# Shaping a nanobody against a plasmid maintenance killer protein

The starting design is a 121-residue nanobody modelled against a bacterial plasmid maintenance system killer protein, with its CDR2 and CDR3 loops resting on a target helix.

Target sequence: MPQKYKDKRTAKFAAGDRVKKFQAFERQAYKRLEILEAAPNKESLIALPSNHFEALSGDRKGQYSIRINDKWRICFEWTETENRPFNIEIVDYH

Starting nanobody: EVQLLESGGGLVQPGGSLRLSCAASGFTFSSSGMSWVRQAPGKGPEWVSGIGGYTGIIYYADSVKGRFTISRDNSKNTLYLQMNSLRAEDTAVYYCARGLRLSISPDSIYRGQGTLVTVSS

Predicted complex (target, then binder):
Amino acid sequence: MPQKYKDKRTAKFAAGDRVKKFQAFERQAYKRLEILEAAPNKESLIALPSNHFEALSGDRKGQYSIRINDKWRICFEWTETENRPFNIEIVDYH
Amino acid sequence: EVQLLESGGGLVQPGGSLRLSCAASGFTFSSSGMSWVRQAPGKGPEWVSGIGGYTGIIYYADSVKGRFTISRDNSKNTLYLQMNSLRAEDTAVYYCARGLRLSISPDSIYRGQGTLVTVSS
Repeated sequence: MPQKYKDKRTAKFAAGDRVKKFQAFERQAYKRLEILEAAPNKESLIALPSNHFEALSGDRKGQYSIRINDKWRICFEWTETENRPFNIEIVDYH
Repeated sequence: EVQLLESGGGLVQPGGSLRLSCAASGFTFSSSGMSWVRQAPGKGPEWVSGIGGYTGIIYYADSVKGRFTISRDNSKNTLYLQMNSLRAEDTAVYYCARGLRLSISPDSIYRGQGTLVTVSS
């Protein structure tokens, strides 16, 4: 019952709509989102080096991230009950 | 709107083979992850296999690894499932769905009518 996407922009993008803010890296973002949404468990995300998986701290404590490119990441939380990501958000994280 | 049409199901003996097809329209097929999901009588849906749009990465449920092969033809907007070494427990209605294991939902699974595969001795 936690929401899958944290904001409307990420939800629109995940549904296949063009999002102007993501246009320059949309192929990379879709590839990374695809990896997140296919993951059998959190450990598989950690094990893939290109993800650059991080447990976040500070204002984002309790969240994790995987990297889209040098500047952009997908941030999310993980529910052990359903073994899936939630509050998924594409963020500028330079 | 997303439209999916499954075909290729039928009655087959154990050990036999079938090839399922799914014609897709209403979305950019070539960049979309796609899945096969099956539902046996009286049971909930079970994700079977998926193939990435952007990554091309292929995934299988453990119950079908080595026996089923998922593929796609982006020029025909068509998803395939080659099923070999069929067993009675593979009997189900098979649906194709837009999305991968964690992004499929009842709305994406039941978009088409499905195709019935019956494996009987």

Numbering runs sequentially along each chain and follows no antibody scheme. In CDR2, Gly53, Tyr54 and Thr55 hydrogen-bond to target Glu34. In CDR3, residues 100 to 103 cover the end of the same helix, around target Glu37 and Ala38. Every structure and outcome here is a computed prediction, and none has been measured.

## The helix end and its flank

Trial 1 combines Tyr59→Asn, Leu100→Phe, Arg101→Phe and Leu102→Phe. On the target, Tyr59 touches Ala38, Leu100 touches Glu34 and Ala38, Arg101 engages Ala39 and Pro40, and Leu102 contacts Lys4, Glu37, Arg84 and Pro85. Bearing these mutations, the binder is predicted to bind more strongly, and it becomes the template, the best design so far, on which trials build.

The pose shifts. Asn59 hydrogen-bonds to the target's Ala38 backbone, Phe100 covers Glu37 and Ala38, Phe101 meets Lys4 and Glu37, and binder Ile57 reaches target Ile35. Phe102 has no steady partner. Aromatic rings may suit the aliphatic stems of these charged residues, but no mutation can be credited alone.

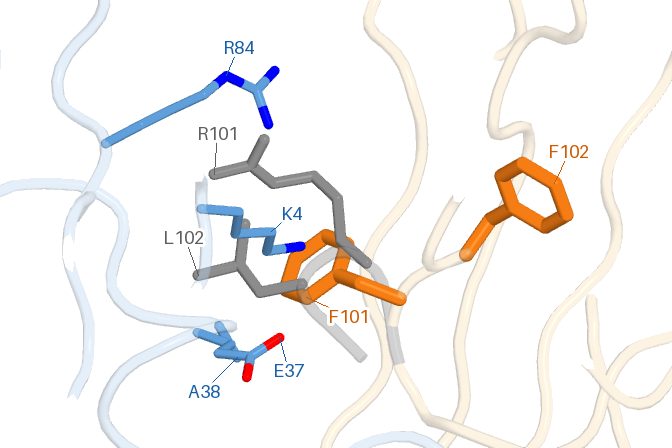
Arg101→Phe and Leu102→Phe (old side chains gray, new orange) are shown with target Lys4, Glu37, Ala38 and Arg84 (blue), the old binder laid onto the new pose. In every panel, a dashed line is a polar contact in that particular model; some don't hold up in repeat predictions, and the text doesn't count them.

Trial 2 makes Ile57→Leu, where the isoleucine lies against target Ile35 and Ala38. By prediction, this binder should bind far more avidly than the template, and it takes over that role. Leucine keeps the same partners, while framework Trp47 gains contact with target Arg84 and binder Asn59 loses its hydrogen bond. Moving the side-chain branch away from the backbone probably improves the fit on this nonpolar patch.

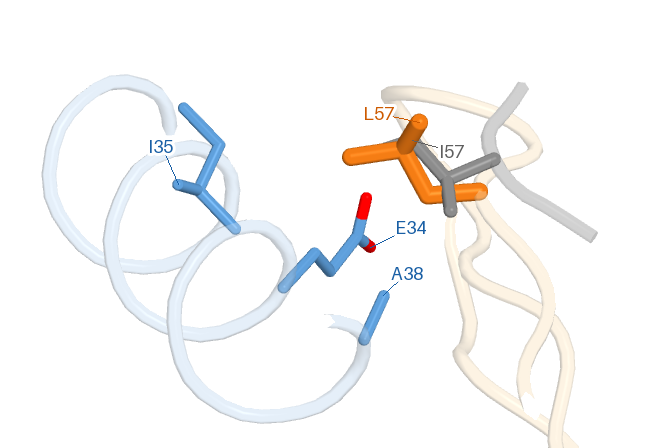
Ile57→Leu is shown with target Glu34, Ile35 and Ala38.

Trial 3 makes Leu57→Thr, again over target Ile35 and Ala38. Compared with the template, the binder shows a large loss of predicted affinity. No reliable pose emerges. Threonine is shorter, polar and branched near the backbone, so it probably covers the patch poorly.

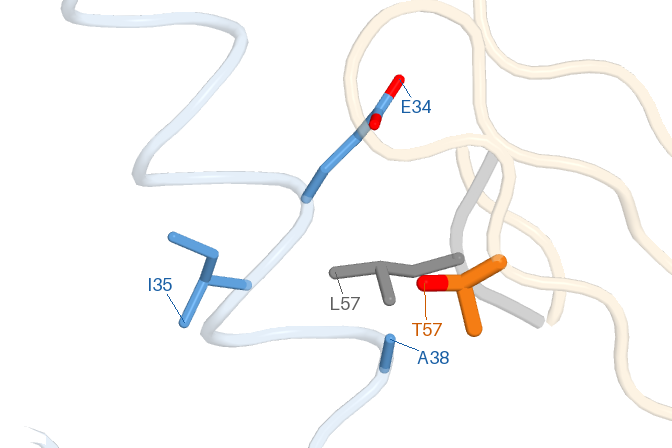
Leu57→Thr appears beside target Glu34, Ile35 and Ala38.

## The middle of the helix

Trial 4 makes Tyr54→Phe. The tyrosine rests on target Arg27, Tyr30 and Lys31, and its backbone hydrogen-bonds to Glu34. The computed verdict is much weaker binding. Phenylalanine preserves these contacts, although binder Trp47 leaves target Arg84. The hydroxyl may suit the charged surroundings, but the local contacts do not explain so large an effect.

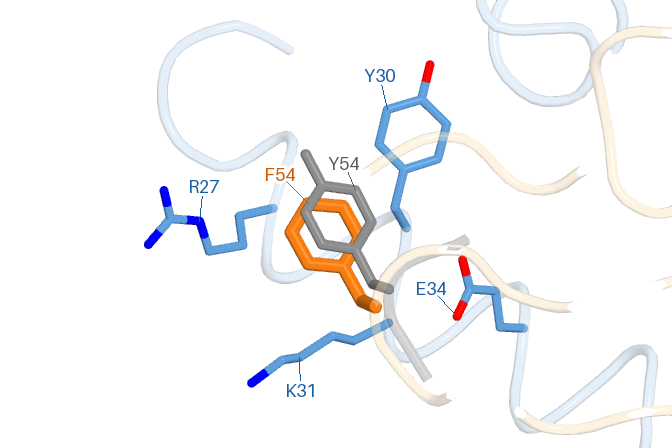
Tyr54→Phe is drawn with target Arg27, Tyr30, Lys31 and Glu34.

Trial 5 combines Gly53→Arg, Tyr54→Met, Thr55→Arg and Arg98→Lys. The CDR2 residues all hydrogen-bond to target Glu34, while Arg98 bonds to the backbone of target Ala15 and Gly16 and forms a salt bridge with Asp17. With these mutations, the binder is expected to hold the target far less firmly. It cannot be placed with confidence. The new arginines may crowd the loop and repel target Arg27 and Lys31, though any of the changes could contribute.

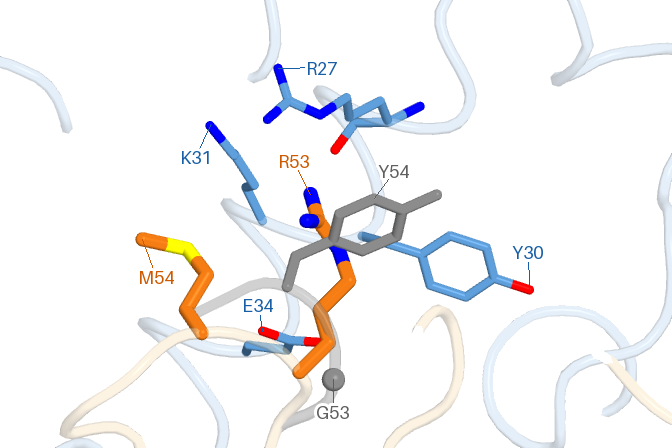
Tyr54→Met and Gly53→Arg are laid onto the earlier pose beside target Arg27, Tyr30, Lys31 and Glu34.

## The rim and the CDR3 contacts

Trial 6 makes Ser108→Asn, at a serine that only grazes target Ala11, Lys12 and Ala15. Set side by side, variant and template are predicted to bind about equally, and the template stays. Asparagine merely brushes Ala15, suggesting that neither side chain contributes much here.

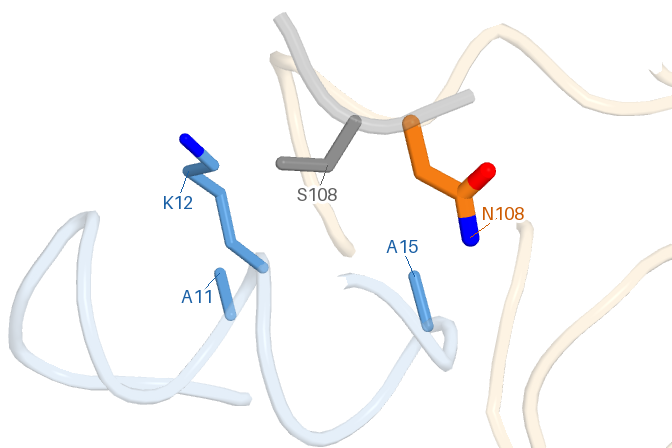
Ser108→Asn is shown with target Ala11, Lys12 and Ala15.

Trial 7 combines Ser31→Asp, Tyr54→Arg, Asn59→Gly and Phe101→Tyr. On the target, Ser31 skims Glu34, Tyr54 covers Arg27, Tyr30 and Lys31, Asn59 touches Ala38, and Phe101 sits among Lys4, Glu37, Arg84 and Pro85. Bearing these mutations, the binder is predicted to bind far less strongly. Its pose is uncertain. An arginine at position 54 facing positive target residues is one plausible cause among several.

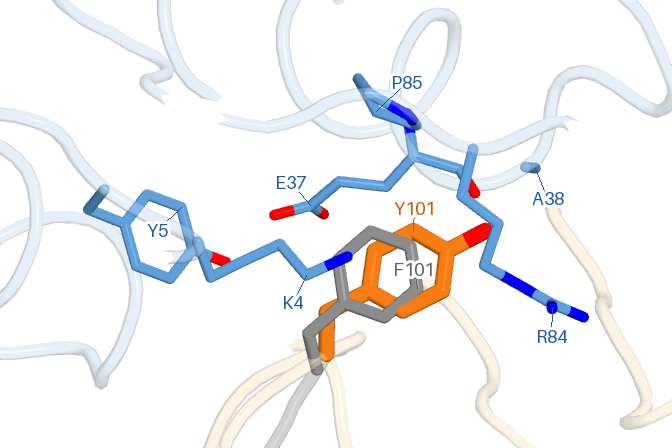
Phe101→Tyr is laid onto the earlier pose with target Lys4, Tyr5, Glu37, Ala38, Arg84 and Pro85.

Trial 8 pairs Phe102→Leu with Ser108→Asn. Phe102 has no lasting contact, and Ser108 lies at the rim near target Ala15. According to the prediction, this binder should bind far less avidly than the template. Leu102 now rests on target Ala15, which Asn108 grazes, and the Phe101 backbone bonds to target Tyr5. However, binder Arg98 loses Ala15 and Trp47 loses target Arg84. Since Ser108→Asn alone is neutral, the leucine or the pairing probably unsettles CDR3.

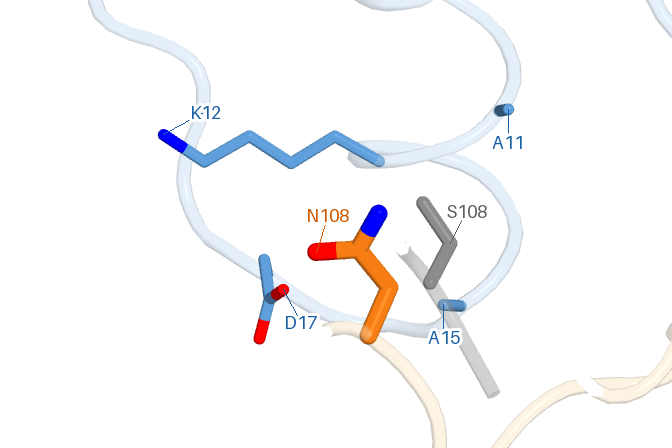
Ser108→Asn appears with target Ala11, Lys12, Ala15 and Asp17.

Trial 9 pairs Asn59→Tyr with Phe100→Ile. Both old residues touch target Ala38, and Phe100 also covers Glu37. Compared with the template, the binder shows a steep loss of computed affinity. No dependable pose is found. Adding bulk on one side of Ala38 and removing a ring on the other may spoil the fit.

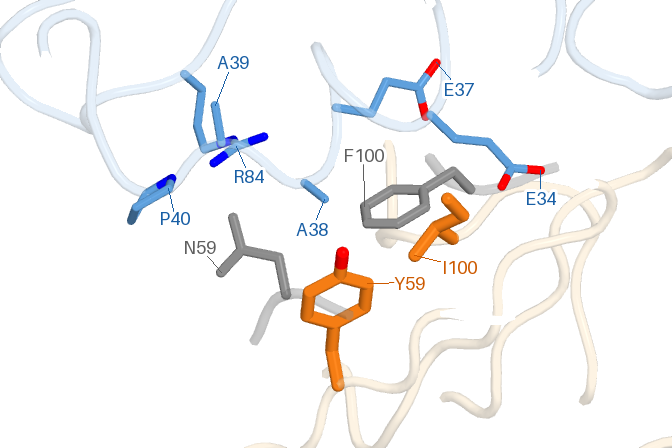
Phe100→Ile and Asn59→Tyr are shown with target Glu34, Glu37, Ala38, Ala39, Pro40 and Arg84.

## Around target Glu34

Trial 10 makes Ser31→Asp, at a CDR1 serine that scarcely reaches target Glu34. The predicted verdict is essentially no difference, so the template stays. Aspartate is just as peripheral, probably too distant for the like charges to matter.

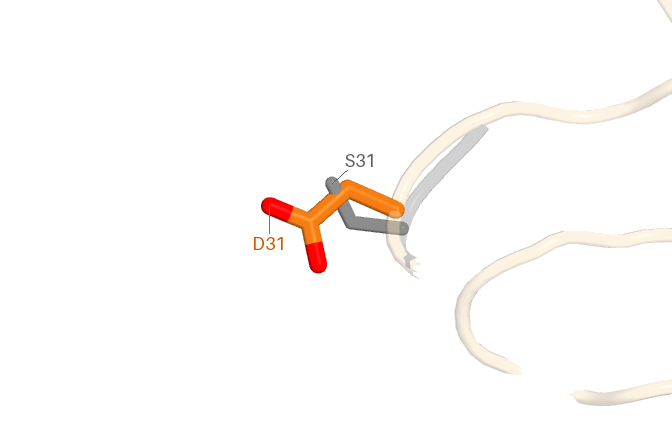
Ser31→Asp is shown with no target residue close enough to draw.

Trial 11 combines Gly33→Ser, Leu57→Ile, Asn59→Tyr and Phe101→Arg. On the target, Gly33 grazes Glu34, Leu57 covers Ile35 and Ala38, Asn59 touches Ala38, and Phe101 meets Lys4, Glu37, Arg84 and Pro85. With these mutations, the modelled binder holds the target far less firmly.

In a shifted pose, Ser33 hydrogen-bonds to target Glu34 and Phe102 reaches target Lys4 and Glu37. Yet Ile57 keeps only Ile35, Tyr59 and Arg101 make glancing contact, and binder Trp47 and Arg98 lose interactions. The lost packing probably outweighs the gains.

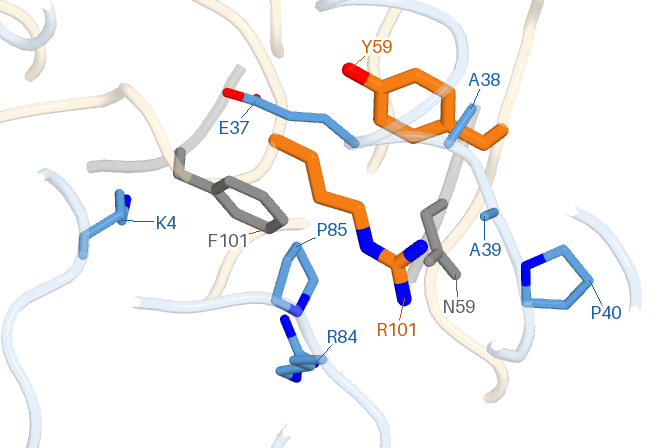
Phe101→Arg and Asn59→Tyr are drawn with target Lys4, Glu37, Ala38, Ala39, Pro40, Arg84 and Pro85.

Trial 12 makes Gly53→Ser, where the glycine backbone bonds to target Glu34. Set against the template, the variant is predicted to bind much more weakly. Serine keeps that bond and adds one from its side chain, but binder Trp47 parts from target Arg84. The loop may need glycine's small size or conformational freedom, a reminder that an added hydrogen bond need not be a net gain.

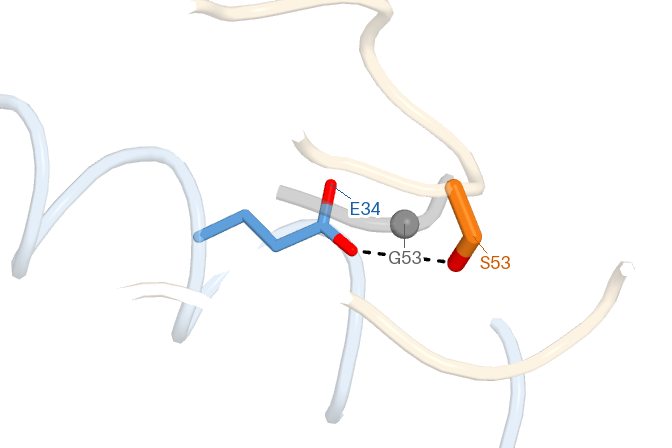
Gly53→Ser appears beside target Glu34.

## Across both target helices

Trial 13 combines Gly99→Tyr, Phe101→Asp, Asp107→Glu and Tyr110→Arg. On the target, Gly99 skims Ala14 and Ala15, Phe101 occupies its site by Glu37, Asp107 grazes Lys8, and Tyr110 rests on Asp17. Bearing these mutations, the binder is expected to bind far less strongly.

The pose moves, with Tyr99 against target Ala14, Ala15, Gly16 and Tyr30. Asp101 only brushes Ala15, Glu107 and Arg110 lack steady partners, and binder Arg98 loses its salt bridge. Repulsion between Asp101 and target Glu37 may contribute.

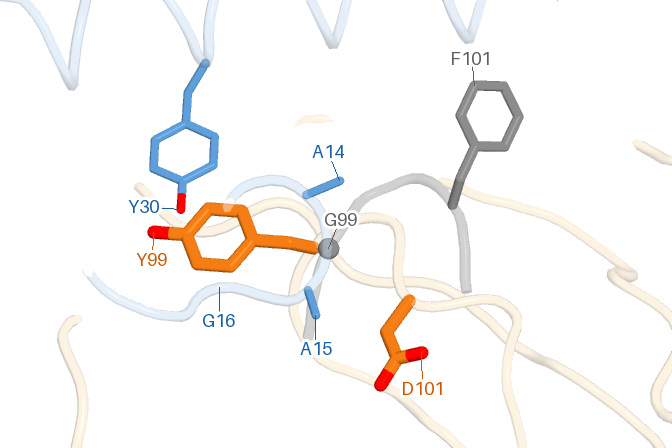
Phe101→Asp and Gly99→Tyr are shown with target Ala14, Ala15, Gly16 and Tyr30, the old binder laid onto the new pose.

Trial 14 pairs Tyr54→Phe with Phe100→Ile. Tyr54 lies on target Arg27, Tyr30 and Lys31, and Phe100 on Glu37 and Ala38. As modelled, this binder should bind far less avidly than the template. The pose shifts, Phe54 loses Lys31, and Ile100 settles on target Glu34. Tyr54→Phe is already costly alone, so the isoleucine's share is unclear.

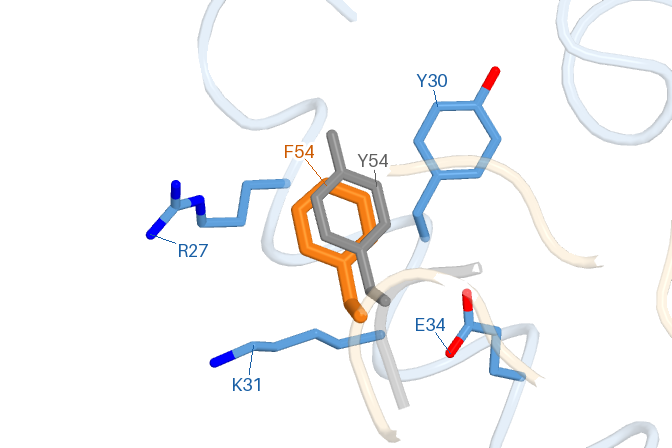
Tyr54→Phe is shown with target Arg27, Tyr30, Lys31 and Glu34.

Trial 15 combines Tyr54→Phe, Leu57→Arg, Phe100→Tyr and Tyr110→Phe. The first three old residues line the target helix from Arg27 to Ala38, and Tyr110 touches target Asp17. Compared with the template, the binder shows a large loss of predicted affinity. No convincing pose results. Besides the change at position 54, a charge on the nonpolar Ile35 patch of the target is a likely burden.

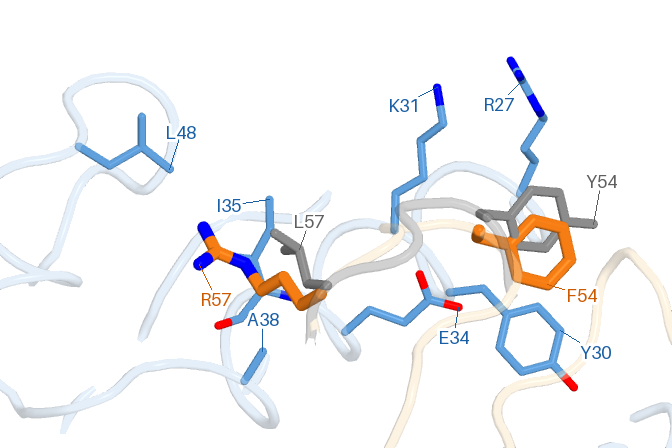
Tyr54→Phe and Leu57→Arg are laid onto the earlier pose with target Arg27, Tyr30, Lys31, Glu34, Ile35, Ala38 and Leu48.

Trial 16 pairs Gly33→Ser with Phe102→Leu. Gly33 hardly reaches target Glu34, and Phe102 has no stable partner. The computed verdict is stronger binding, and the variant becomes the template. Ser33 hydrogen-bonds to Glu34, Leu102 has no steady contact, and binder Ser103 meets target Tyr5. The new bond is a plausible cause, but neither mutation is tested alone, and each also occurs in a variant predicted to be much weaker.

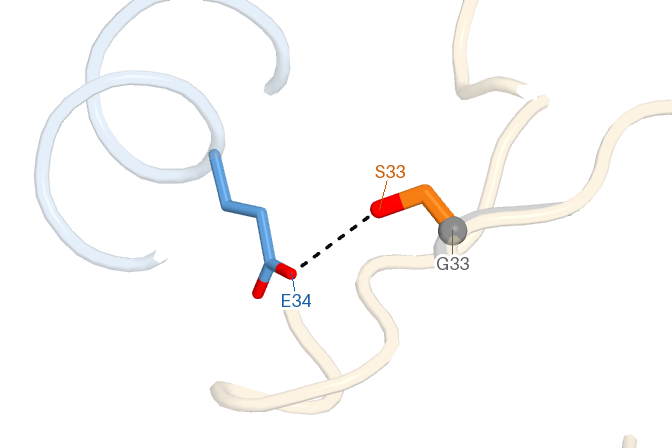
Gly33→Ser is drawn beside target Glu34.

## The whole interface

The best design comes from trial 16 and is predicted to bind far more strongly than the start. It carries Gly33→Ser, Ile57→Leu, Tyr59→Asn, Leu100→Phe and Arg101→Phe, with position 102 back at leucine.

Final nanobody: EVQLLESGGGLVQPGGSLRLSCAASGFTFSSSSMSWVRQAPGKGPEWVSGIGGYTGLINYADSVKGRFTISRDNSKNTLYLQMNSLRAEDTAVYYCARGFFLSISPDSIYRGQGTLVTVSS

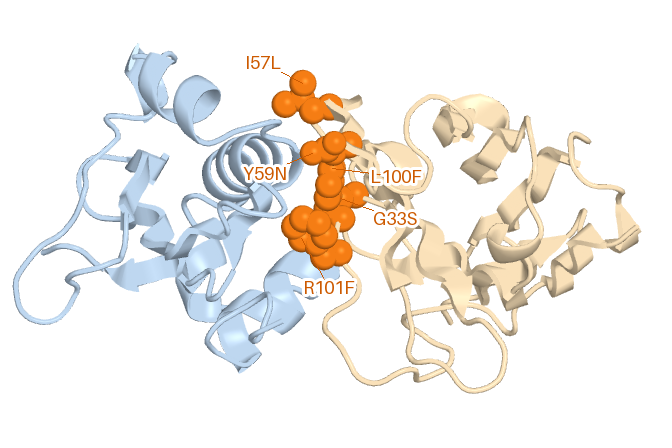
The final complex shows the target in pale blue and the binder in pale orange, with side chains that differ from the start as orange spheres.

The predictions favor a binder that surrounds target Glu34 with hydrogen bonds from Ser33, Gly53, Tyr54 and Thr55. Single mutations give the clearest preferences: glycine at 53, tyrosine over phenylalanine at 54, and leucine at 57 against target Ile35 and Ala38. Combined mutations support a compact, polar Asn59 and aromatic Phe100 and Phe101 around target Glu37 and Ala38. At the edges, binder Arg98 and Tyr110 hold target Ala15 and Asp17, while framework Trp47 and Tyr60 meet target Arg84.

Binder positions 31 and 108 tolerate the single mutations tried. The predictions disfavor even a small serine at 53, a short polar residue at 57, and combinations that put charged side chains in place of Tyr54, Leu57 or Phe101.